Q: What chemical problem does this site pose for a binder? The target is a DUF5667 domain-containing protein, and the starting binder is a three-helix minibinder.
Target sequence: MSSQLKFYNSPKVSERKFYIGERILPDHVFYPLLMIADKIILKVSTGNRKIYVKIRLADDRLYSAEMLLEKNQEGLALSTMTKSQKYLITAAQDFLGSSTKSDLVRKDLLIALEDNMTELEKCQKEFKNIDANPINDLLIESSVLIGQIKD
Starting binder sequence: MPRSRRRRRRRRRRRIRRRYREEAGEEDIIIEKLIEQLRILIALAAQLQEAQEQGGHHGHYHKIIKFLLALIFIKIIIIFAKIYLLASANN

Predicted complex (target, then binder):
């Protein structure tokens, strides 16, 4: 079932991290422990640090979704893509609600939003069996937020 | 995933980590390192569990793997407790 998690199964991982476990995906029974760790770092992060944590988590979720699509797990991939963009949406909302708006954070956040949206659009085209249209609502919401961040 | 997408993704991840560390205090950096240890331990536990499921016909090795898994989960709990205590001290 989880052949992608076998020791020595991934040439890239086995070359760099021979005795260290490779990335586990949302289909693994231990994945909820990673979600707990992510919730803790979010809870203890404030201000601009929280924005950067959310950008990092969005990238992590997107990478996981791409791997899930390679495994033909389209349902989990769609759910994971949704989580990815929602992290950025909430990061944008945090920025807009912040009393101090750093130009560096603004720039980094805009880049992250636009890049993630581009990658999600590419991932949507890879769905063969499940309708990925629910992502479109997130893309529209993100476009509105990008306009607000630029103001 | 094409090679150019992976390279661009890696560069983006490095940039974002650097920005986080520029915004972080000493306690935040410690918590980040603990989270990374946690991710490594969870991944290692997953590999051991898979190895146990694939080769569980040798009872002696099966017990050793169970023992190692227990130790890893104890370490995971200790790391969560350390993170909790550091987070409480920052409040």
């Amino acid at each position: 079932m989880s052949s992608q998690l076998k020791f020595y199964n991934s040439p890239k991982v086995s070359e760099r991290k021979f005795y260290i476990g490779e990335r586990i995906l949302p289909d693994h029974v231990f994945y909820p422990l990673l979600m707990i760790a992510d919730k803790i770092i979010l809870k203890v992060s404030t201000g601009n640090r929280k924005i950067y944590v959310k950008i990092r988590l969005a990238d992590d979720r997107l990478y996981s979704a791409e791997m899930l699509l390679e495994k033909n797990q389209e349902g989990l991939a769609l759910s994971t893509m949704t989580k990815s963009q929602k992290y950025l949406i909430t990061a944008a909302q945090d920025f807009l609600g912040s009393s101090t708006k750093s130009d560096l954070v603004r720039k980094d956040l805009l880049i992250a939003l636009e890049d993630n949206m581009t990658e999600l659009e590419k991932c949507q085209k890879e769905f063969k069996n499940i309708d990925a249209n629910p992502i479109n609502d997130l893309l529209i919401e993100s476009s509105v937020l990008i306009g607000q961040i630029k103001d | 995933m094409p090679r150019s997408r992976r390279r661009r993704r890696r560069r983006r991840r490095r940039r974002i980590r650097r920005r986080y560390r520029e915004e972080a205090g000493e306690e935040d950096i410690i918590i980040e390192k603990l989270i990374e240890q946690l991710r490594i331990l969870i991944a290692l536990a997953a590999q051991l569990q898979e190895a146990q499921e694939q080769g569980g016909h040798h009872g002696h090795y099966h017990k050793i793997i169970k023992f190692l898994l227990a130790l890893i989960f104890i370490k995971i709990i200790i790391i969560f407790a350390k993170i909790y205590l550091l987070a409480s001290a920052n409040n």

A: It asks for two kinds of chemistry at once. The target's helices present greasy side chains, such as Phe30, Leu33, Leu34, Ile36 and Ile40, which favor close nonpolar packing. Nearby are acids, including Asp59, Glu66, Asp108, Asp115 and Glu119, and bases such as Arg49 and Arg56. The starting binder sets an arginine-rich helix 1 against the acids and lays much of helices 2 and 3 over the greasy part. Structures and binding changes alike are computed: a model predicts each interface and scores it, and nothing here is measured.

Q: Begin with helix 3. Tell me plainly whether K75F helps or harms the binder's binding.

A: Harms, by prediction, so the starting design stays the best. Binder Lys75 has no lasting contact with the target, and neither does Phe75. Elsewhere, binder Phe73 loses its packing on target Phe30 and Phe80 loses Ile36, while Arg9 gains Tyr63, Ile35 gains Ile40 and Tyr20 gains a hydrogen bond to Arg49. The contacts at position 75 itself don't explain the drop.

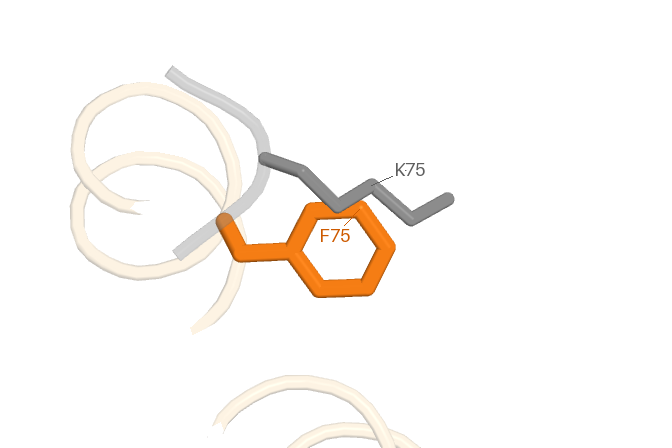
K75F in close-up, with the old side chain gray and the new one orange; no target residue is close enough to be drawn. The close-ups each come from a single predicted structure, whose polar contacts are dashed; the text counts only contacts that most of the models share.

Q: Is binding lost with R13K/A43K, one mutation on helix 1 and one on helix 2?

A: Yes, predicted binding declines sharply, and the mutant is set aside. Binder Arg13 packs on target Asp59 and forms a salt bridge with it; Ala43 sits lightly near Glu22 and Ile24. In the mutant the model can't place the binder with confidence, so there are no new contacts to read. Lysine keeps the positive charge at 13, so the extra bulk at 43 may be the greater problem, but the pair can't separate the two.

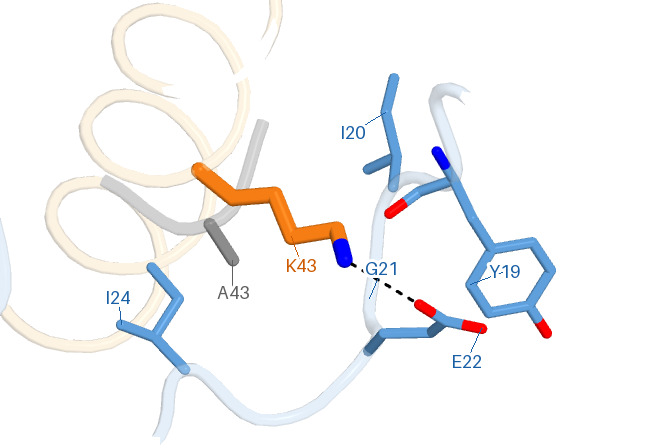
A43K in close-up, with target residues Tyr19, Ile20, Gly21, Glu22 and Ile24.

Q: Does binding survive Q47E/F80L intact?

A: No, it weakens greatly in the prediction, and the starting design still leads. Binder Gln47, on helix 2, lies near target Tyr19, Ile20 and Glu22. Phe80, on helix 3, packs on Ile36, Ala37 and Ile40. No reliable arrangement emerges for the mutant. One inference is that Glu47 brings a negative charge toward Glu22, though the loss of the aromatic ring at 80 could matter as much.

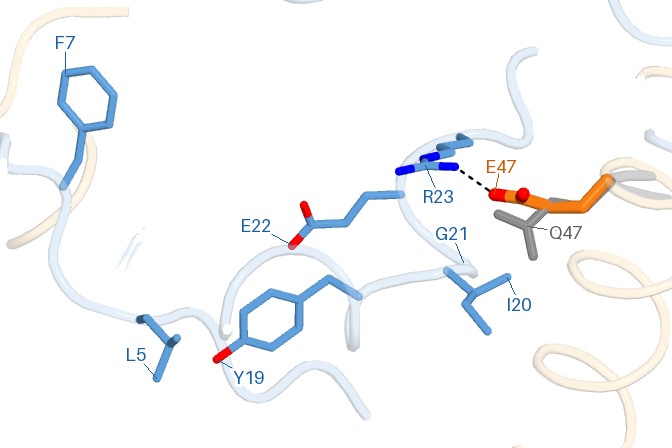
Q47E in close-up, with target residues Leu5, Phe7, Tyr19, Ile20, Gly21, Glu22 and Arg23.

Q: Does D28P/I40G, both on helix 2, leave binding unchanged?

A: No, predicted binding goes down, and the mutant is not kept. Binder Asp28 packs on target Arg49 and pairs with its charge; Pro28 keeps only the packing. Ile40 starts with a slight contact at target Ile20, and Gly40 has none. Arg8 also loses its salt bridge with Asp115, and Ile16 its packing on Tyr52, while Arg5 gains a salt bridge with Glu126. Glycine tends to loosen a helix, which may contribute, but neither mutation can be blamed alone.

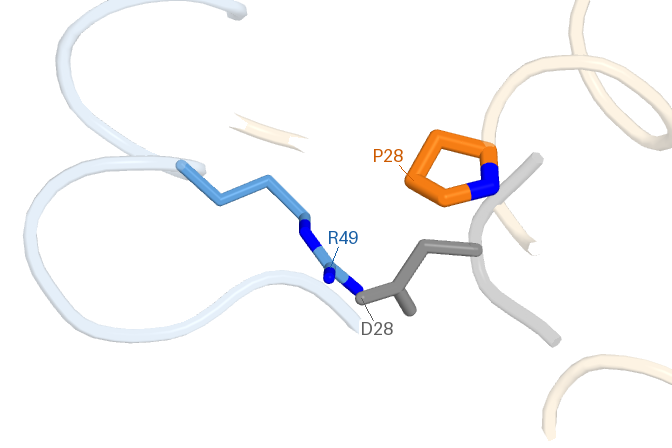
D28P in close-up, with target residue Arg49.

Q: Estimate whether A45S improves, impairs, or maintains binding.

A: Likely impairs, so the starting design remains in front. Binder Ala45, on helix 2, packs on target Phe30, and Ser45 still does. The likely cost is polarity: a hydroxyl group suits an aromatic surface less well than a plain methyl. On helix 1, Arg8 loses its salt bridge with Asp115 and Arg13 its packing on Asp59, while Arg12 gains packing on Asp115.

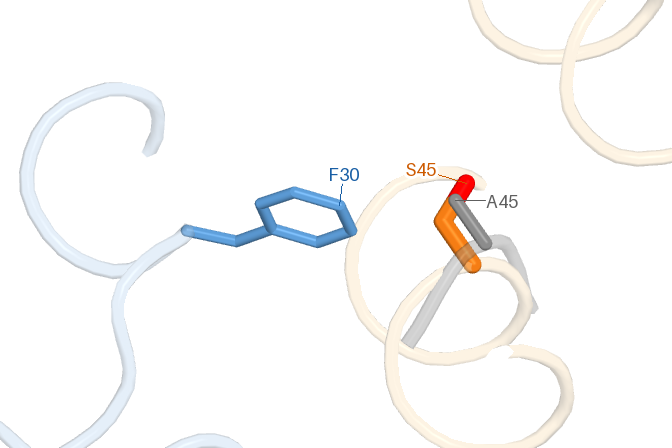
A45S in close-up, with target residue Phe30.

Q: What does Q49W, further along helix 2, do to the strength of the complex?

A: Nothing notable, according to the prediction, and the mutant isn't carried forward. Binder Gln49 packs on target Phe30, and so does Trp49. The larger aromatic side chain seems to be accommodated without adding any advantage. Away from the mutation, Glu23 gives up its packing on Arg49 and Arg12 gains packing on Asp115.

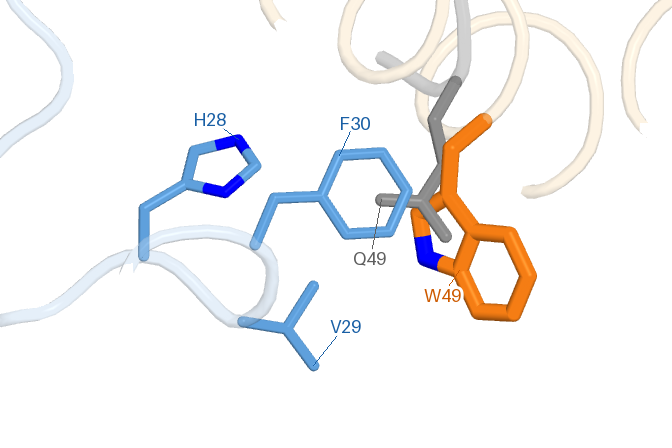
Q49W in close-up, with target residues His28, Val29 and Phe30.

Q: Tell me plainly whether E32Q/L44G, again on helix 2, helps or harms.

A: Harms, and badly, in the model's estimate; the starting design stays. Binder Glu32 lies near target Arg56, while Leu44 has no lasting target contact. With both changed, the predicted interface loses its definition. Gln32 removes a negative charge that should suit the basic Arg56, a plausible part of the loss, but Gly44 changes at the same time and its share is unknown.

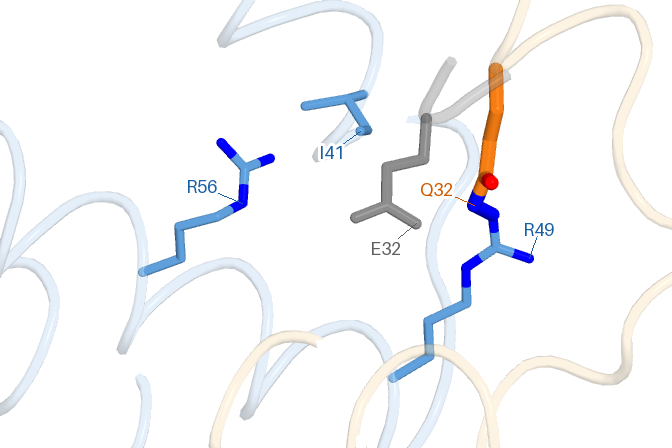
E32Q in close-up, with target residues Ile41, Arg49 and Arg56.

Q: Back to the residue facing Phe30. Is binding lost with A45V?

A: Yes, predicted binding falls steeply, and the mutant is dropped. Binder Ala45 packs on target Phe30, but with Val45 the model finds no dependable placement. This is a single mutation, so the loss belongs to it. Valine is nonpolar, so polarity isn't the objection here; its extra bulk probably is.

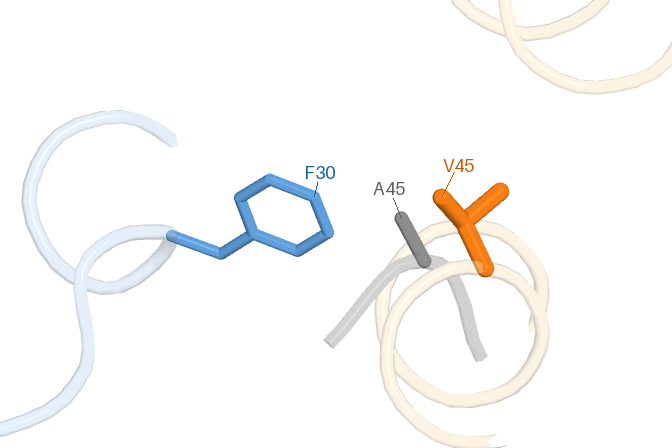
A45V in close-up, with target residue Phe30.

Q: Does binding survive A24S/D28Q intact? One mutation is in the loop before helix 2, the other on helix 2 itself.

A: Yes, and it improves in the prediction, so this mutant becomes the best design so far. Binder Ser24 stays at the edge of target Arg49, as Ala24 was. Gln28 still packs on Arg49 but gives up Asp28's salt bridge. Elsewhere, the Gln47 side chain gains a hydrogen bond to the backbone of Tyr19 and Arg39 gains a salt bridge with Asp60, while Arg8 loses Glu119. Perhaps a neutral polar side chain is enough beside Arg49, though the two mutations share the credit.

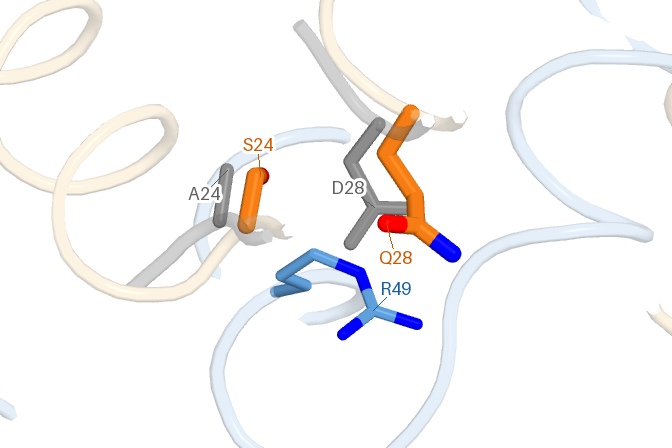
D28Q and A24S in close-up, with target residue Arg49.

Q: With Ser24 and Gln28 in place, does I16L/A46G leave binding unchanged?

A: No, predicted binding goes down a long way, and the Ser24/Gln28 design stays. Binder Ile16, on helix 1, packs on target Tyr52, Ile55 and Asp108; Ala46, on helix 2, packs on His28 and Phe30. The mutant yields no trustworthy interface. Leu16 is as greasy as isoleucine but shaped differently, and Gly46 removes a methyl from a packed spot. Which matters more can't be told.

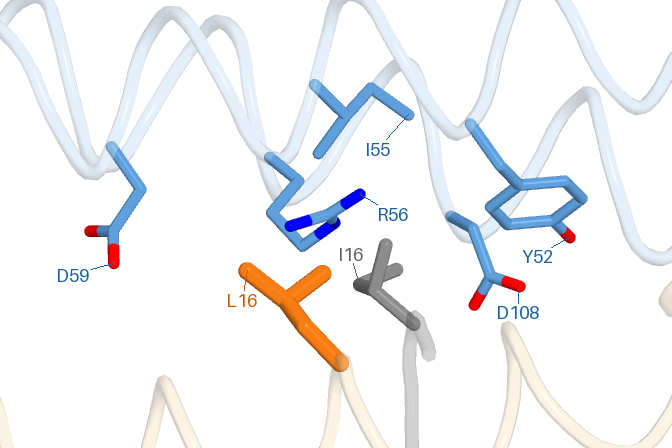
I16L in close-up, with target residues Tyr52, Ile55, Arg56, Asp59 and Asp108.

Q: Estimate whether A45I/A46Q improves, impairs, or maintains binding.

A: Likely impairs, and severely, so the best design so far is unchanged. Binder Ala45 packs on target Phe30, and Ala46 on His28 and Phe30. Both replacements are much larger, and the model can't settle on how the mutant docks. Crowding is the natural inference, in keeping with A45V, but Gln46 is not tested separately.

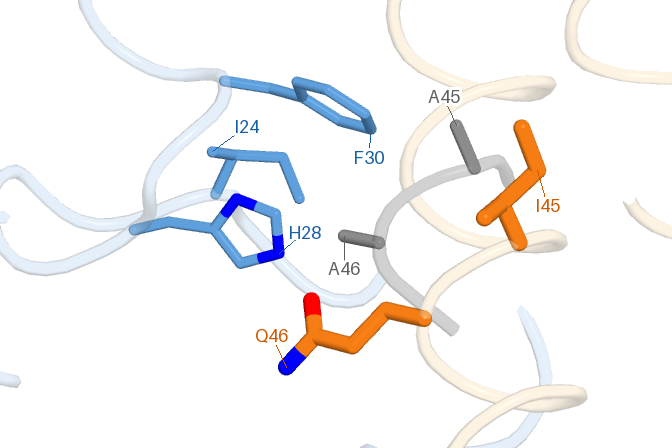
A46Q and A45I in close-up, with target residues Ile24, His28 and Phe30.

Q: What does A46G/F80K do to the strength of the complex?

A: Weakens it greatly, by prediction, and it is not adopted. Binder Ala46 packs on target His28 and Phe30, while Phe80 packs on Ile36 and Ile40. Once both change, the predicted complex is no longer well defined. Lys80 would put a positive charge where a ring meets two greasy side chains, a likely mismatch, although Gly46 may add to the damage.

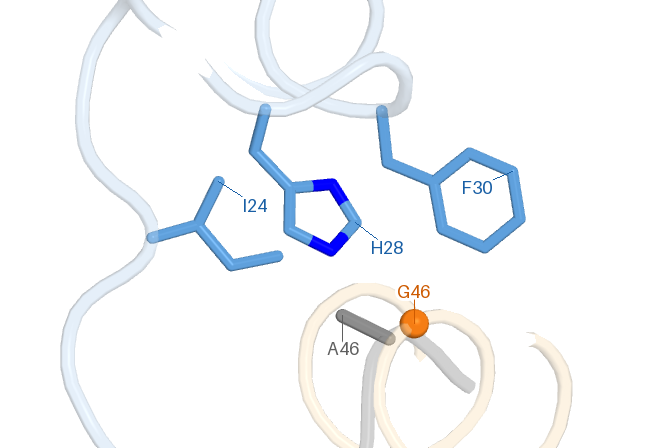
A46G in close-up, with target residues Ile24, His28 and Phe30.

Q: Tell me plainly whether Q49L helps or harms.

A: Harms, the prediction says, and the Ser24/Gln28 design remains the best. Binder Gln49 packs on target Phe30, whereas Leu49 makes only slight contact there and with Val29. Leucine has neither glutamine's polar group nor tryptophan's broad ring, which may explain the poorer fit. Gln47 also loses its hydrogen bond to the Tyr19 backbone and Arg39 its salt bridge with Asp60, while Ile42 gains packing on Ile24.

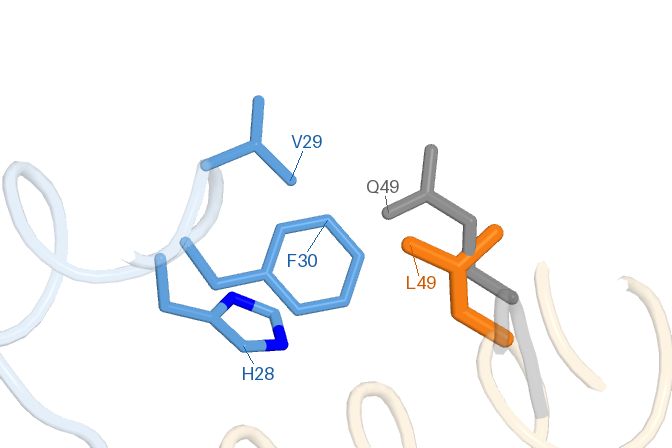
Q49L in close-up, with target residues His28, Val29 and Phe30.

Q: Is binding lost with M1R/I40V, at the binder's first residue and on helix 2?

A: No, it's preserved in the prediction, but with no gain the mutant isn't carried forward. Binder Met1 only grazes target Glu66, and Arg1 makes no lasting contact despite its opposite charge. Neither Ile40 nor Val40 holds on to the target. Ala46 gains packing on Ile24 and Arg39 loses its salt bridge with Asp60. With so little contact at either position, a small effect is unsurprising.

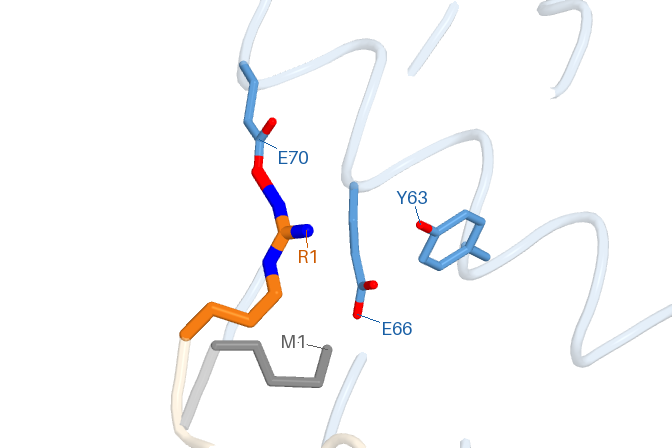
M1R in close-up, with target residues Tyr63, Glu66 and Glu70.

Q: Now helix 1. Does binding survive Y20I intact?

A: Yes, and it improves by a large margin in the prediction, making this the best design so far. Binder Tyr20 packs on target Arg49 and Val53; Ile20 packs on both and also on Tyr52 and Arg56. A compact, branched, nonpolar side chain seems to fit this pocket better. Nearby, the Ser24 side chain gains a hydrogen bond to Arg49, Gln28's side chain one to the backbone of Val44, and Glu32 a salt bridge with Arg49. Ile16 loses its packing on Asp108.

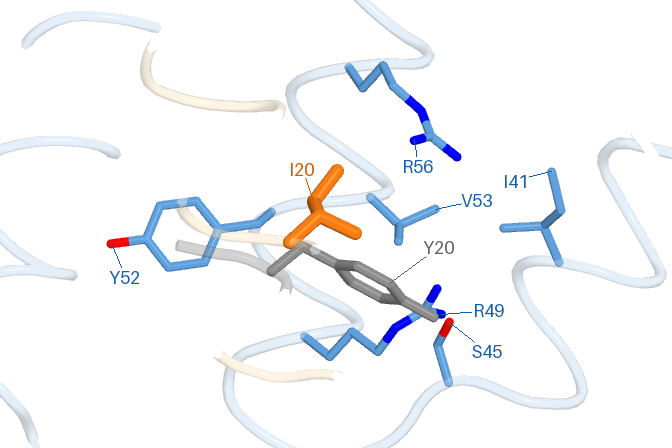
Y20I in close-up, with target residues Ile41, Ser45, Arg49, Tyr52, Val53 and Arg56.

Q: With Ile20 kept, does R9H/E23Q, both on helix 1, leave binding unchanged?

A: No, predicted binding goes down, and the Ile20 design stays. Binder Arg9 forms salt bridges with target Asp59 and Glu66 and packs on Leu62. His9 replaces the salt bridges with hydrogen bonds and adds packing on Tyr63. Gln23 keeps Glu23's packing on Arg49 but loses Asn48. Arg5 also loses its salt bridge with Glu119, while Met1 gains contacts with Tyr63, Glu66 and Glu70. Histidine usually carries less positive charge than arginine, a plausible cost beside two acids, but E23Q may share the blame.

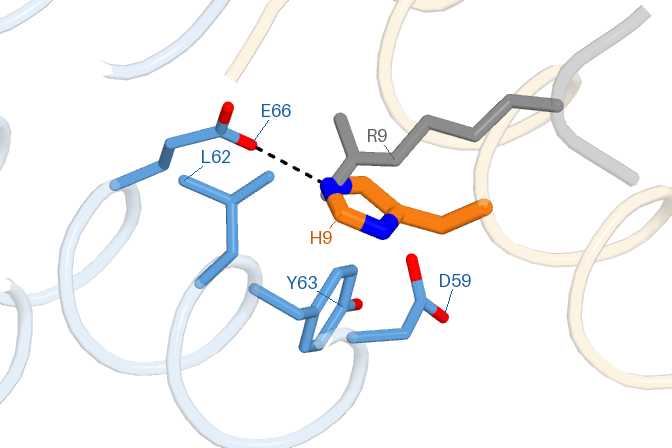
R9H in close-up, with target residues Asp59, Leu62, Tyr63 and Glu66.

Q: Estimate whether I20M improves, impairs, or maintains binding.

A: Likely impairs, and heavily, so Ile20 is retained. Binder Met20 still packs on target Tyr52, Val53 and Arg56, and its backbone gains a hydrogen bond to Arg49, but the side chain's packing on Arg49 is gone. Arg12 also stops packing on Asp115. Methionine is greasy but more flexible than isoleucine, so it may hold this pocket less firmly.

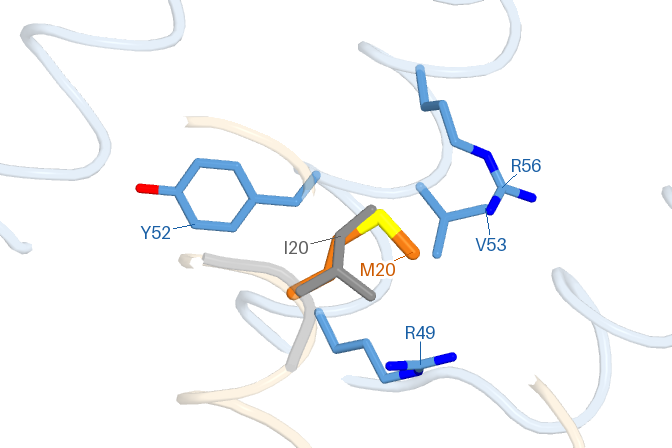
I20M in close-up, with target residues Arg49, Tyr52, Val53 and Arg56.

Q: Which design ends up the best?

A: The one carrying A24S, D28Q and Y20I, predicted to bind far better than the starting design. Whether it binds in reality is unknown.
Final binder sequence: MPRSRRRRRRRRRRRIRRRIREESGEEQIIIEKLIEQLRILIALAAQLQEAQEQGGHHGHYHKIIKFLLALIFIKIIIIFAKIYLLASANN

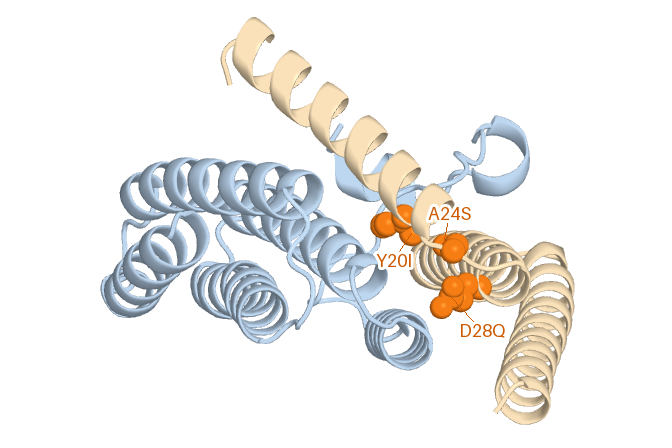
The whole final complex, with the target pale blue, the binder pale orange, and the side chains that differ from the start shown as orange spheres.

Q: So what does this target want from a binder?

A: The predictions favor a basic helix 1 with one well-fitted greasy position. Arginines at 5, 8, 9, 12, 13 and 19 face target acids including Asp59, Glu66, Asp108, Asp115 and Glu119; most were never tested, and the warning against histidine at 9 comes from a paired mutant. Position 20 has the clearest lesson: isoleucine, rather than tyrosine or methionine, against Arg49, Tyr52, Val53 and Arg56.

On helix 2, position 45 needs to be small and nonpolar against Phe30: serine costs something, and valine far more. Alanine also looks best at 46, though its replacements were only tried in pairs. Position 49 accepts glutamine or tryptophan, but leucine does worse. Beside Arg49, serine at 24 and glutamine at 28 do well together. Keeping Glu32 near Arg49 and Arg56 is sensible, with the same doubt about paired changes.

On helix 3, an aromatic Phe80 over Ile36 and Ile40 is the cautious choice, since both mutants lacking it fare badly, each with a second mutation. What the predictions disfavor most clearly is added bulk at 45 and a poorly matched side chain at 20.